# Designing a minibinder against a bacterial polymer-forming cytoskeletal protein

The target was a polymer-forming cytoskeletal protein from bacteria.

Target sequence: MSKALKFTKEQKTNSFLSASVELEGKLTVKGGIRIDGTLNGFLESESTIFLGDTAVINAQIVTKSLVSSGKIKGSIAAEDTVNINYPGSVEGEIKTCNLSIEKDVFFNAKCQLLSPQNNHLPKKKKPKFPRKAIPNRD

Starting binder: DDDFTIIFELRIRDKKHPSNDLFADGKIIMDKNGKITDYLMRVSSYDGRKLTEKEKREQIKRVFYILFPPYENQ

Predicted starting complex, target first:
């Protein structure tokens, strides 16, 4: 048994969620978050989600921007950008204004790119959040 | 300065220590420097074992470590 954990400001970390931890459920963050572990379910942020190369996300992701080197299966709705970096992967569905994918990533997703002409311009347009898919028909 | 808020409803599984699985739900509020200014959290053992008050405090600390390791202690 290791010594008891102590919370100190002296410890340095760039990482939210240890790579040894698997989470199931809903995680909502006001602000940015970096994830290196496994999350199954729902992940939401008002800002940027960063996924490390050990991250495994089986979830509906709703965010402003996503930068990922991890494995994603599910749906991604990002108001601004999605950047998929090596050695990451995506399987499922992406809805975003800007999509950037590095070479040699595994990418098997249906993409809907939002443009200022074809997309909601004001935030007052009410996006639908159906039970299973990102809506685009209003 | 902006608050940094995490809201969660999680089953927490630790691949290295599966006997330590928890249910945890709550809300954590931090200032811009990462200092926790308030929180509300409930924890329970996944296997239904009743936790003593000492164990609850220890598991709450574990959840903080899992969510933002390492974490500042007041």
């Amino acid at each position: 048994m290791s010594k008891a954990l102590k919370f100190t400001k002296e410890q340095k970390t760039n990482s939210f969620l240890s790579a040894s931890v698997e989470l199931e459920g809903k995680l909502t963050v006001k602000g940015g978050i970096r994830i290196d572990g496994t999350l199954n379910g729902f992940l939401e942020s008002e800002s940027t989600i960063f996924l490390g190369d050990t991250a495994v996300i089986n979830a509906q992701i709703v965010t402003k921007s996503l930068v990922s080197s991890g494995k994603i299966k599910g749906s991604i709705a990002a108001e601004d950008t999605v950047n998929i970096n090596y050695p990451g992967s995506v399987e499922g569905e992406i809805k975003t204004c800007n999509l950037s994918i590095e070479k040699d990533v595994f990418f098997n997703a249906k993409c809907q790119l939002l443009s200022p002409q074809n997309n909601h311009l004001p935030k007052k347009k009410k996006p639908k959040f159906p039970r299973k898919a990102i809506p685009n028909r209003d | 300065d902006d608050d940094f808020t995490i809201i969660f409803e999680l089953r927490i599984r630790d691949k290295k220590h599966p006997s330590n699985d928890l249910f945890a739900d709550g809300k954590i509020i931090m200032d811009k420097n990462g200092k926790i200014t308030d929180y509300l959290m409930r924890v329970s053992s996944y296997d239904g074992r009743k936790l003593t008050e000492k164990e609850k405090r220890e598991q709450i600390k574990r959840v903080f470590y899992i969510l933002f390791p390492p974490y500042e202690n007041q």

All structures and binding effects described here were predicted by computer, and none was measured.

## Round 1: R11N and K61R

The binder's R11, on its first strand, made a backbone hydrogen bond with the target's E24, while K61, on its helix, had no steady target contact. Together, R11N and K61R were expected to leave affinity about the same, so the starting design remained the parent sequence.

N11 kept the bond, which needs only main-chain atoms, and R61 found no lasting partner. The binder shifted and its F64 lost contact with the target's F7, at no apparent net cost.

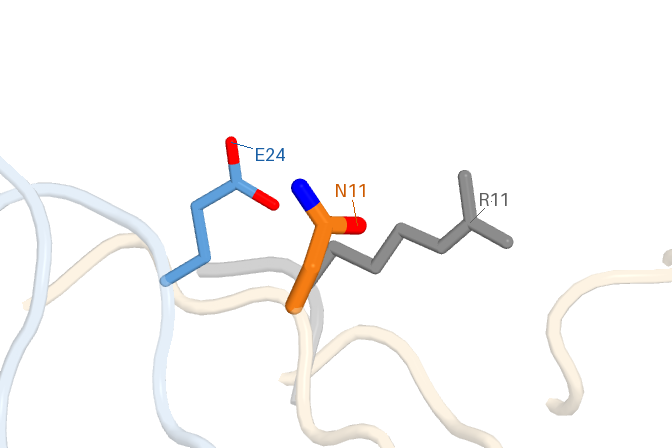
R11N near the target's E24, with the old binder overlaid on the new pose, the old side chain gray, the new one orange and target residues blue. Only one of the repeated predictions is pictured each time, with dashes for its possible hydrogen bonds; the description keeps to bonds found in a majority of the models.

## Round 2: R13Q

Further along the strand, R13 packed against the target's E22, bonded to its backbone and formed a salt bridge with E24. R13Q made little difference to predicted affinity and was not kept.

In a shifted pose, glutamine retained only the backbone bond. The salt bridge seemed dispensable, perhaps because exposed charges are already well satisfied by water.

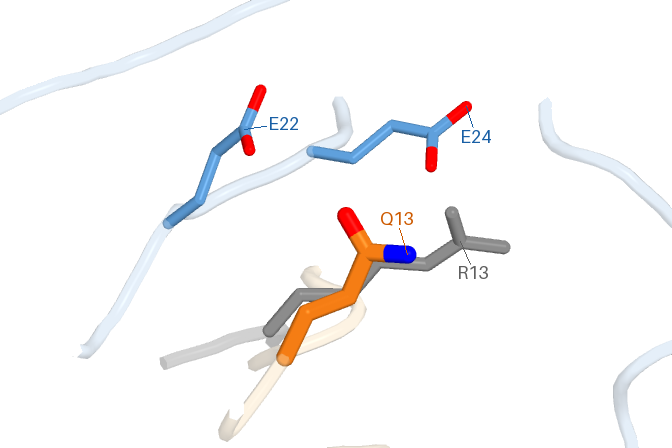
R13Q beside the target's E22 and E24, with the old binder overlaid on the new pose.

## Round 3: F4Y and L67W

Near the start of the binder's first strand, F4 packed against the target's V29, K30, G31 and G32. On the helix, L67 rested against the target's F16. The combination of F4Y and L67W was expected to enhance affinity and became the parent sequence.

The pose moved, leaving Y4 against the target's G31 and W67 against its L27, while the binder's T5, F64 and I66 lost packing contacts. Tryptophan may have reached a useful hydrophobic spot, but the contacts did not readily explain the gain, and neither mutation was tested alone.

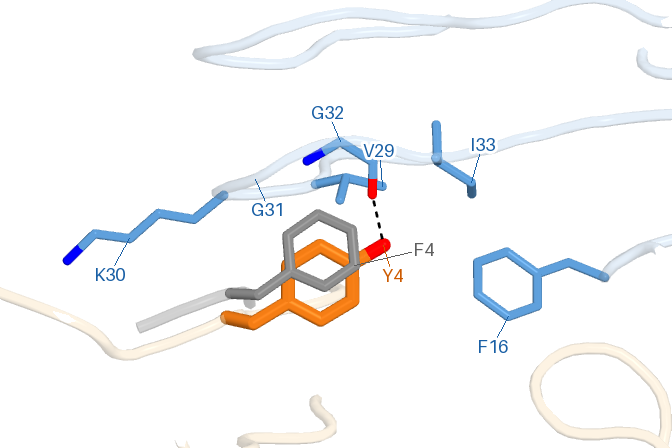
F4Y with the target's F16 and V29 through I33.

## Round 4: R13K

In the new parent sequence, R13 bonded to the backbone of the target's E22 and had both packing and a salt bridge with E24. With R13K, affinity was expected to stay roughly level, and the mutation was set aside.

Lysine kept the backbone bond and, as the pose adjusted, packed and formed salt bridges with both glutamates. Adding a charge pair thus seemed to matter as little as removing one had.

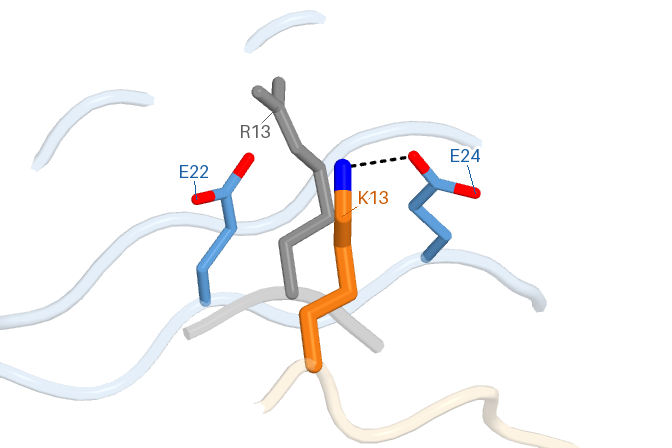
R13K next to the target's E22 and E24.

## Round 5: W67F

W67 on the binder's helix packed against the target's L27. Trimming it to phenylalanine with W67F was expected to enhance affinity, and this change was carried forward.

F67 still touched L27, and the binder resettled so that its I66 met the target's F16. The smaller ring probably fitted this hydrophobic surface more comfortably than tryptophan's two fused rings.

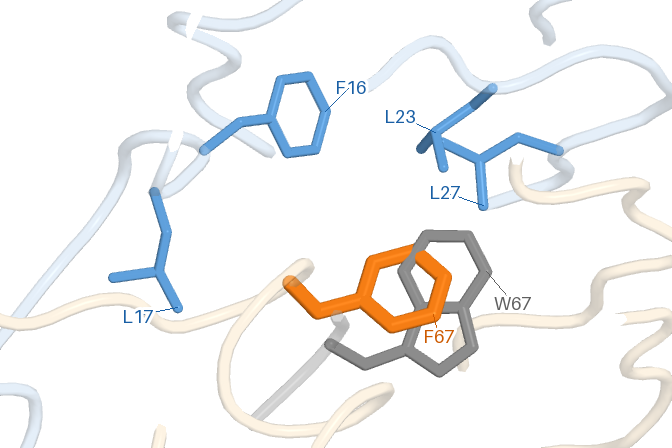
W67F among the target's F16, L17, L23 and L27.

## Round 6: I6A and R13K

The binder's I6 packed against the target's V29, and R13 still engaged E22 and E24. I6A, paired with a second try of R13K, was expected to enhance affinity. Both entered the parent sequence.

A6 only grazed the target's T28 and V29, and K13 kept just the backbone bond to E22. In the new pose, however, the binder's Y4 reached the target's N14, and F67 gained packing with L17 and a backbone bond with F16, although I66 left F16. Since R13K had been neutral earlier, the small alanine may have made room for this arrangement, but I6A was never tested alone.

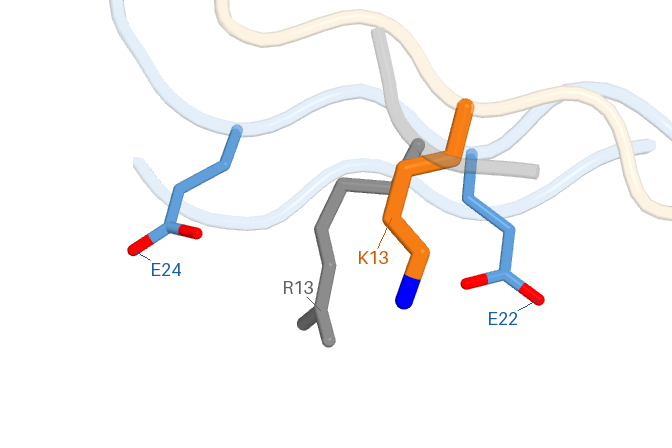
R13K alongside the target's E22 and E24.

## Round 7: Y4E and E9L

By now the binder's Y4 lay against the target's N14, S15, V29, K30 and G31, while E9 made a backbone bond with K26. Y4E and E9L together were expected to reduce affinity sharply and were dropped.

L9 preserved the backbone bond, but E4 only brushed K30 and G31. The pose shifted, and the binder's F68 came away from the target's N14 and S15. Trading a broad ring for a charged side chain was a plausible cause, though E9L may have contributed.

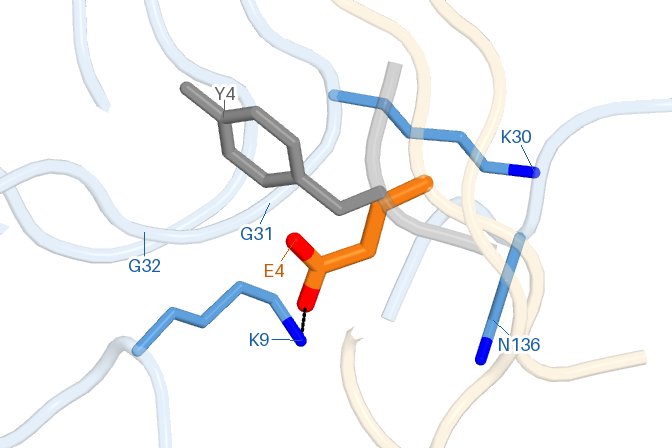
Y4E with the target's K9, K30, G31, G32 and N136, the old binder overlaid on the new pose.

## Round 8: K13Q

The binder's K13 held the target only through its backbone bond with E22. K13Q was expected to have little effect on affinity, and the parent sequence kept its lysine.

Glutamine made the same bond despite a shift in pose. Arginine, lysine and glutamine all appeared to serve here, suggesting that the main chain did the useful work.

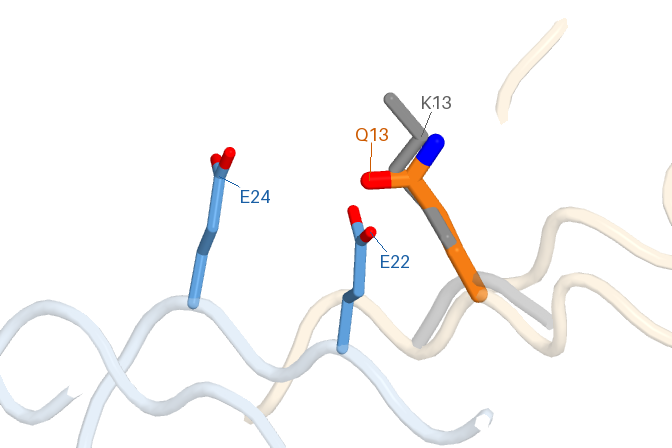
K13Q near the target's E22 and E24, with the old binder overlaid on the new pose.

## Round 9: I7T

I7, on the binder's first strand, formed a backbone bond with the target's T28. Swapping in threonine, I7T, was expected to reduce affinity and was not adopted.

The bond survived, and the shifted binder even gained a salt bridge from K13 to the target's E24, so the contacts did not explain the decline. Isoleucine's larger, nonpolar side chain may have helped support the binder's own fold.

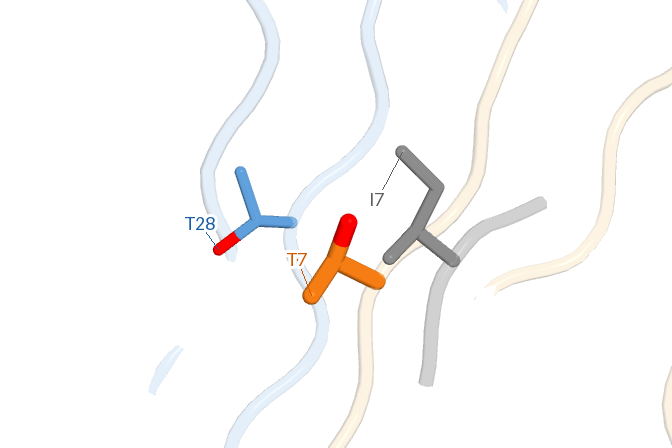
I7T opposite the target's T28.

## Round 10: G34W and I66Y

G34 sat in a binder loop with no steady target contact, and I66 on the helix packed against the target's V21. A large reduction in affinity was expected from G34W with I66Y, so neither was kept.

W34 touched the target's N14, while Y66 stayed on V21 and added a backbone bond with S18. But the binder moved: Y4 and F68 both lost the target's N14, and F67 lost its bond with F16. The added bulk, from either mutation or both, may have displaced more valuable contacts than it created.

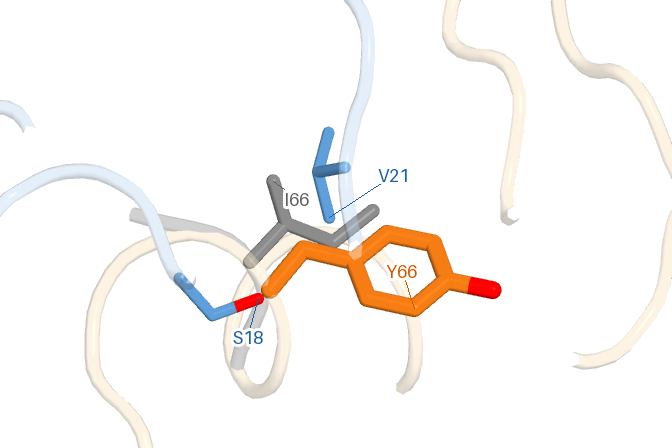
I66Y by the target's S18 and V21, with the old binder overlaid on the new pose.

## Round 11: Y4N

This round changed only the binder's Y4, which spanned the target's N14, S15 and V29 through G31. Y4N was expected to reduce affinity, and tyrosine stayed.

Asparagine hydrogen-bonded to the backbone of G31 and G32 but packed only against G31. In the altered pose, the binder's F68 lost the target's S15, while R11 met E24 and K13 formed salt bridges with E22 and E24. These gains apparently could not replace the ring's broad coverage.

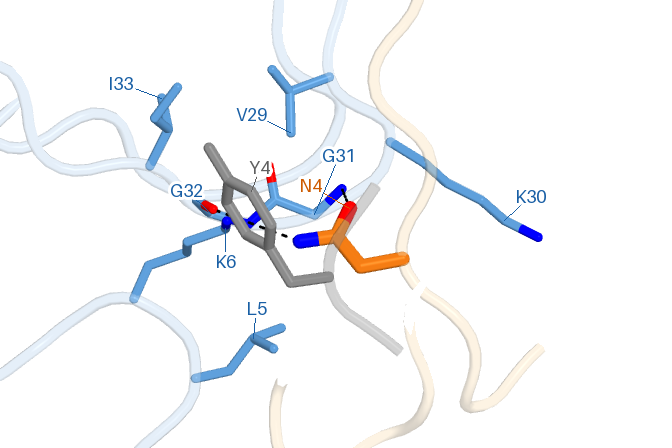
Y4N with the target's L5, K6 and V29 through I33.

## Round 12: F67V

The binder's F67 packed against the target's L17 and L27, and its backbone bonded with S15 and F16. F67V was expected to reduce affinity severely and was discarded.

The variant could not be placed on the target with confidence. Valine was probably too short to reach both leucines, and its branching suits a helix poorly. With tryptophan also less favorable than phenylalanine, this site appeared sensitive to size and shape.

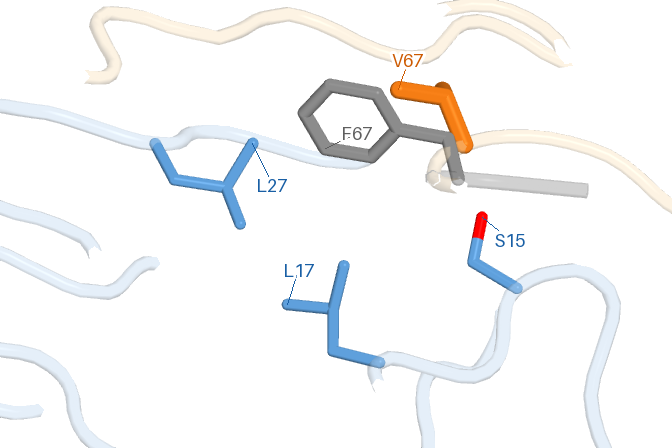
F67V near the target's S15, L17 and L27, with the variant overlaid on the earlier design's pose.

## Round 13: L10Q

Midway along the binder's first strand, L10 packed against the target's L23, G25 and K26. Affinity was expected to fall steeply with L10Q, leaving the parent sequence unchanged.

No reliable bound arrangement emerged. Glutamine likely put a polar amide where leucine had covered nonpolar surface, a costly exchange if the amide finds no hydrogen-bond partners.

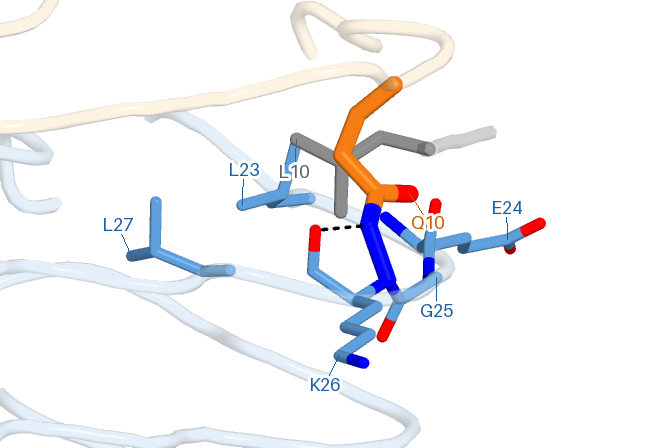
L10Q facing the target's L23 through L27.

## Round 14: K15R and F68I

In the loop after the binder's first strand, K15 bonded to the backbone of the target's S20 and had packing and a salt bridge with E22. Just past the helix, F68 packed against the target's N14 and S15. K15R with F68I was expected to reduce affinity greatly, and the pair was rejected.

R15 stayed with S20 but lost E22, and I68 had no steady target contact. As the pose shifted, the binder's Y4, L10 and I66 each lost a packing partner, which new contacts from K13, R62 and Y65 apparently did not offset. Losing the ring may have loosened the fit, but the two effects could not be separated.

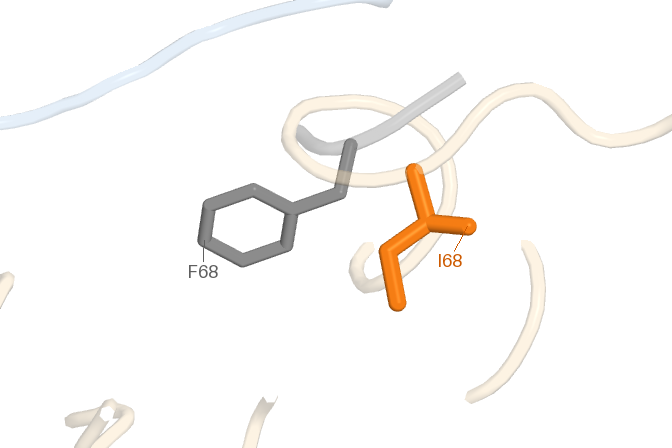
F68I, with the old binder overlaid on the new pose and no target residue close enough to draw.

## Round 15: Y4M

Y4M put a flexible, nonpolar chain in place of the binder ring that covered the target's N14, S15 and V29 through G31. It was expected to reduce affinity substantially and was not retained.

M4 only skimmed G31 and G32. The shifted binder gained contacts from K13 to the target's E24, but I66 lost the target's V21, and F67 lost L17 and its bond with F16. Hydrophobicity alone seemed insufficient. Taken with the glutamate and asparagine variants, this suggested that a flat aromatic ring helped hold the whole pose.

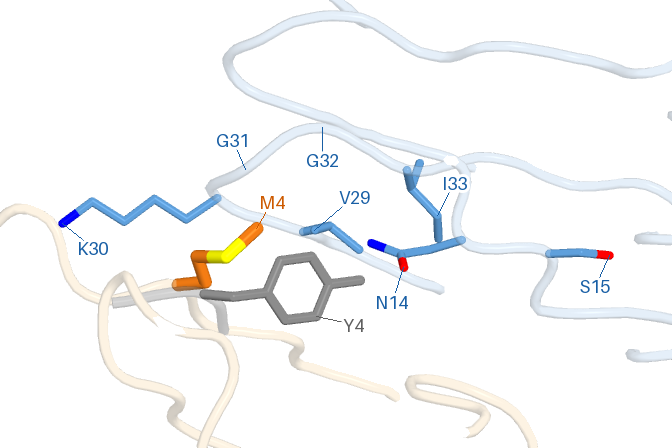
Y4M with the target's N14, S15 and V29 through I33.

## Round 16: L40D

L40, on the binder's third strand, had no steady contact with the target. L40D was expected to enhance affinity and joined the parent sequence.

D40 had no lasting target contact either, so the gain had no direct explanation at the interface. An effect on the binder's fold or overall charge was possible.

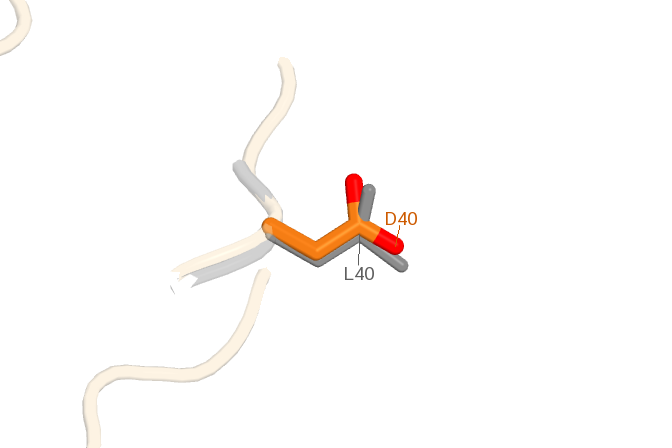
L40D, with the old binder overlaid on the new pose and no target residue close enough to draw.

## The resulting design

The best design came from round 16 and carried F4Y, I6A, R13K, L40D and L67F. Its interface was modelled with confidence, and it was expected to bind far better than the starting design.

Final binder: DDDYTAIFELRIKDKKHPSNDLFADGKIIMDKNGKITDYDMRVSSYDGRKLTEKEKREQIKRVFYIFFPPYENQ

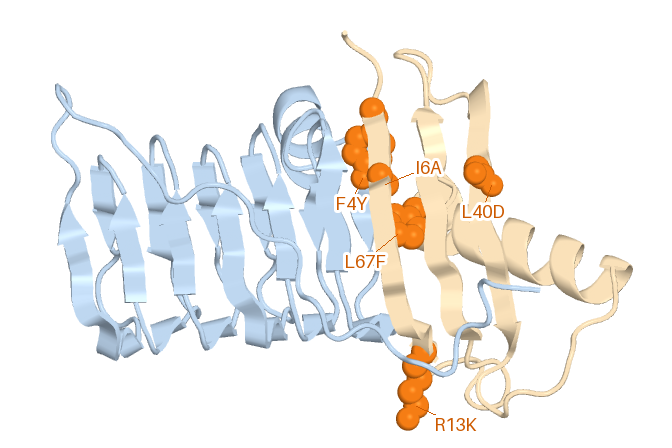
The whole final complex, with the target pale blue, the binder pale orange and side chains that differ from the start as orange spheres.

## What this target wants from a binder

The predictions favored a strand paired along the target's edge, with binder positions 5, 7, 9, 11, 13 and 15 making backbone bonds to the target's K30, T28, K26, E24, E22 and S20. Positions 11 and 13 tolerated other polar side chains, and salt bridges from 13 brought no evident benefit. Position 7 preferred isoleucine to threonine.

Three binder side chains stood out: an aromatic ring at 4, with tyrosine reaching the target's N14, S15, V29 and G31; a nonpolar leucine at 10 against L23; and phenylalanine at 67 against L17 and L27. The binder's I12, I66 and F68 added packing, though their separate contributions were not established. Alanine at 6, introduced alongside lysine at 13, and aspartate at 40 were also favored, for less certain reasons.

The predictions argued against removing the ring at 4, making 10 polar, or using valine or tryptophan in place of phenylalanine at 67. They also disfavored adding bulk at 34 and 66 together, and pairing K15R with F68I. New contacts did not appear to pay when they disturbed the packing around the target's N14 to L17.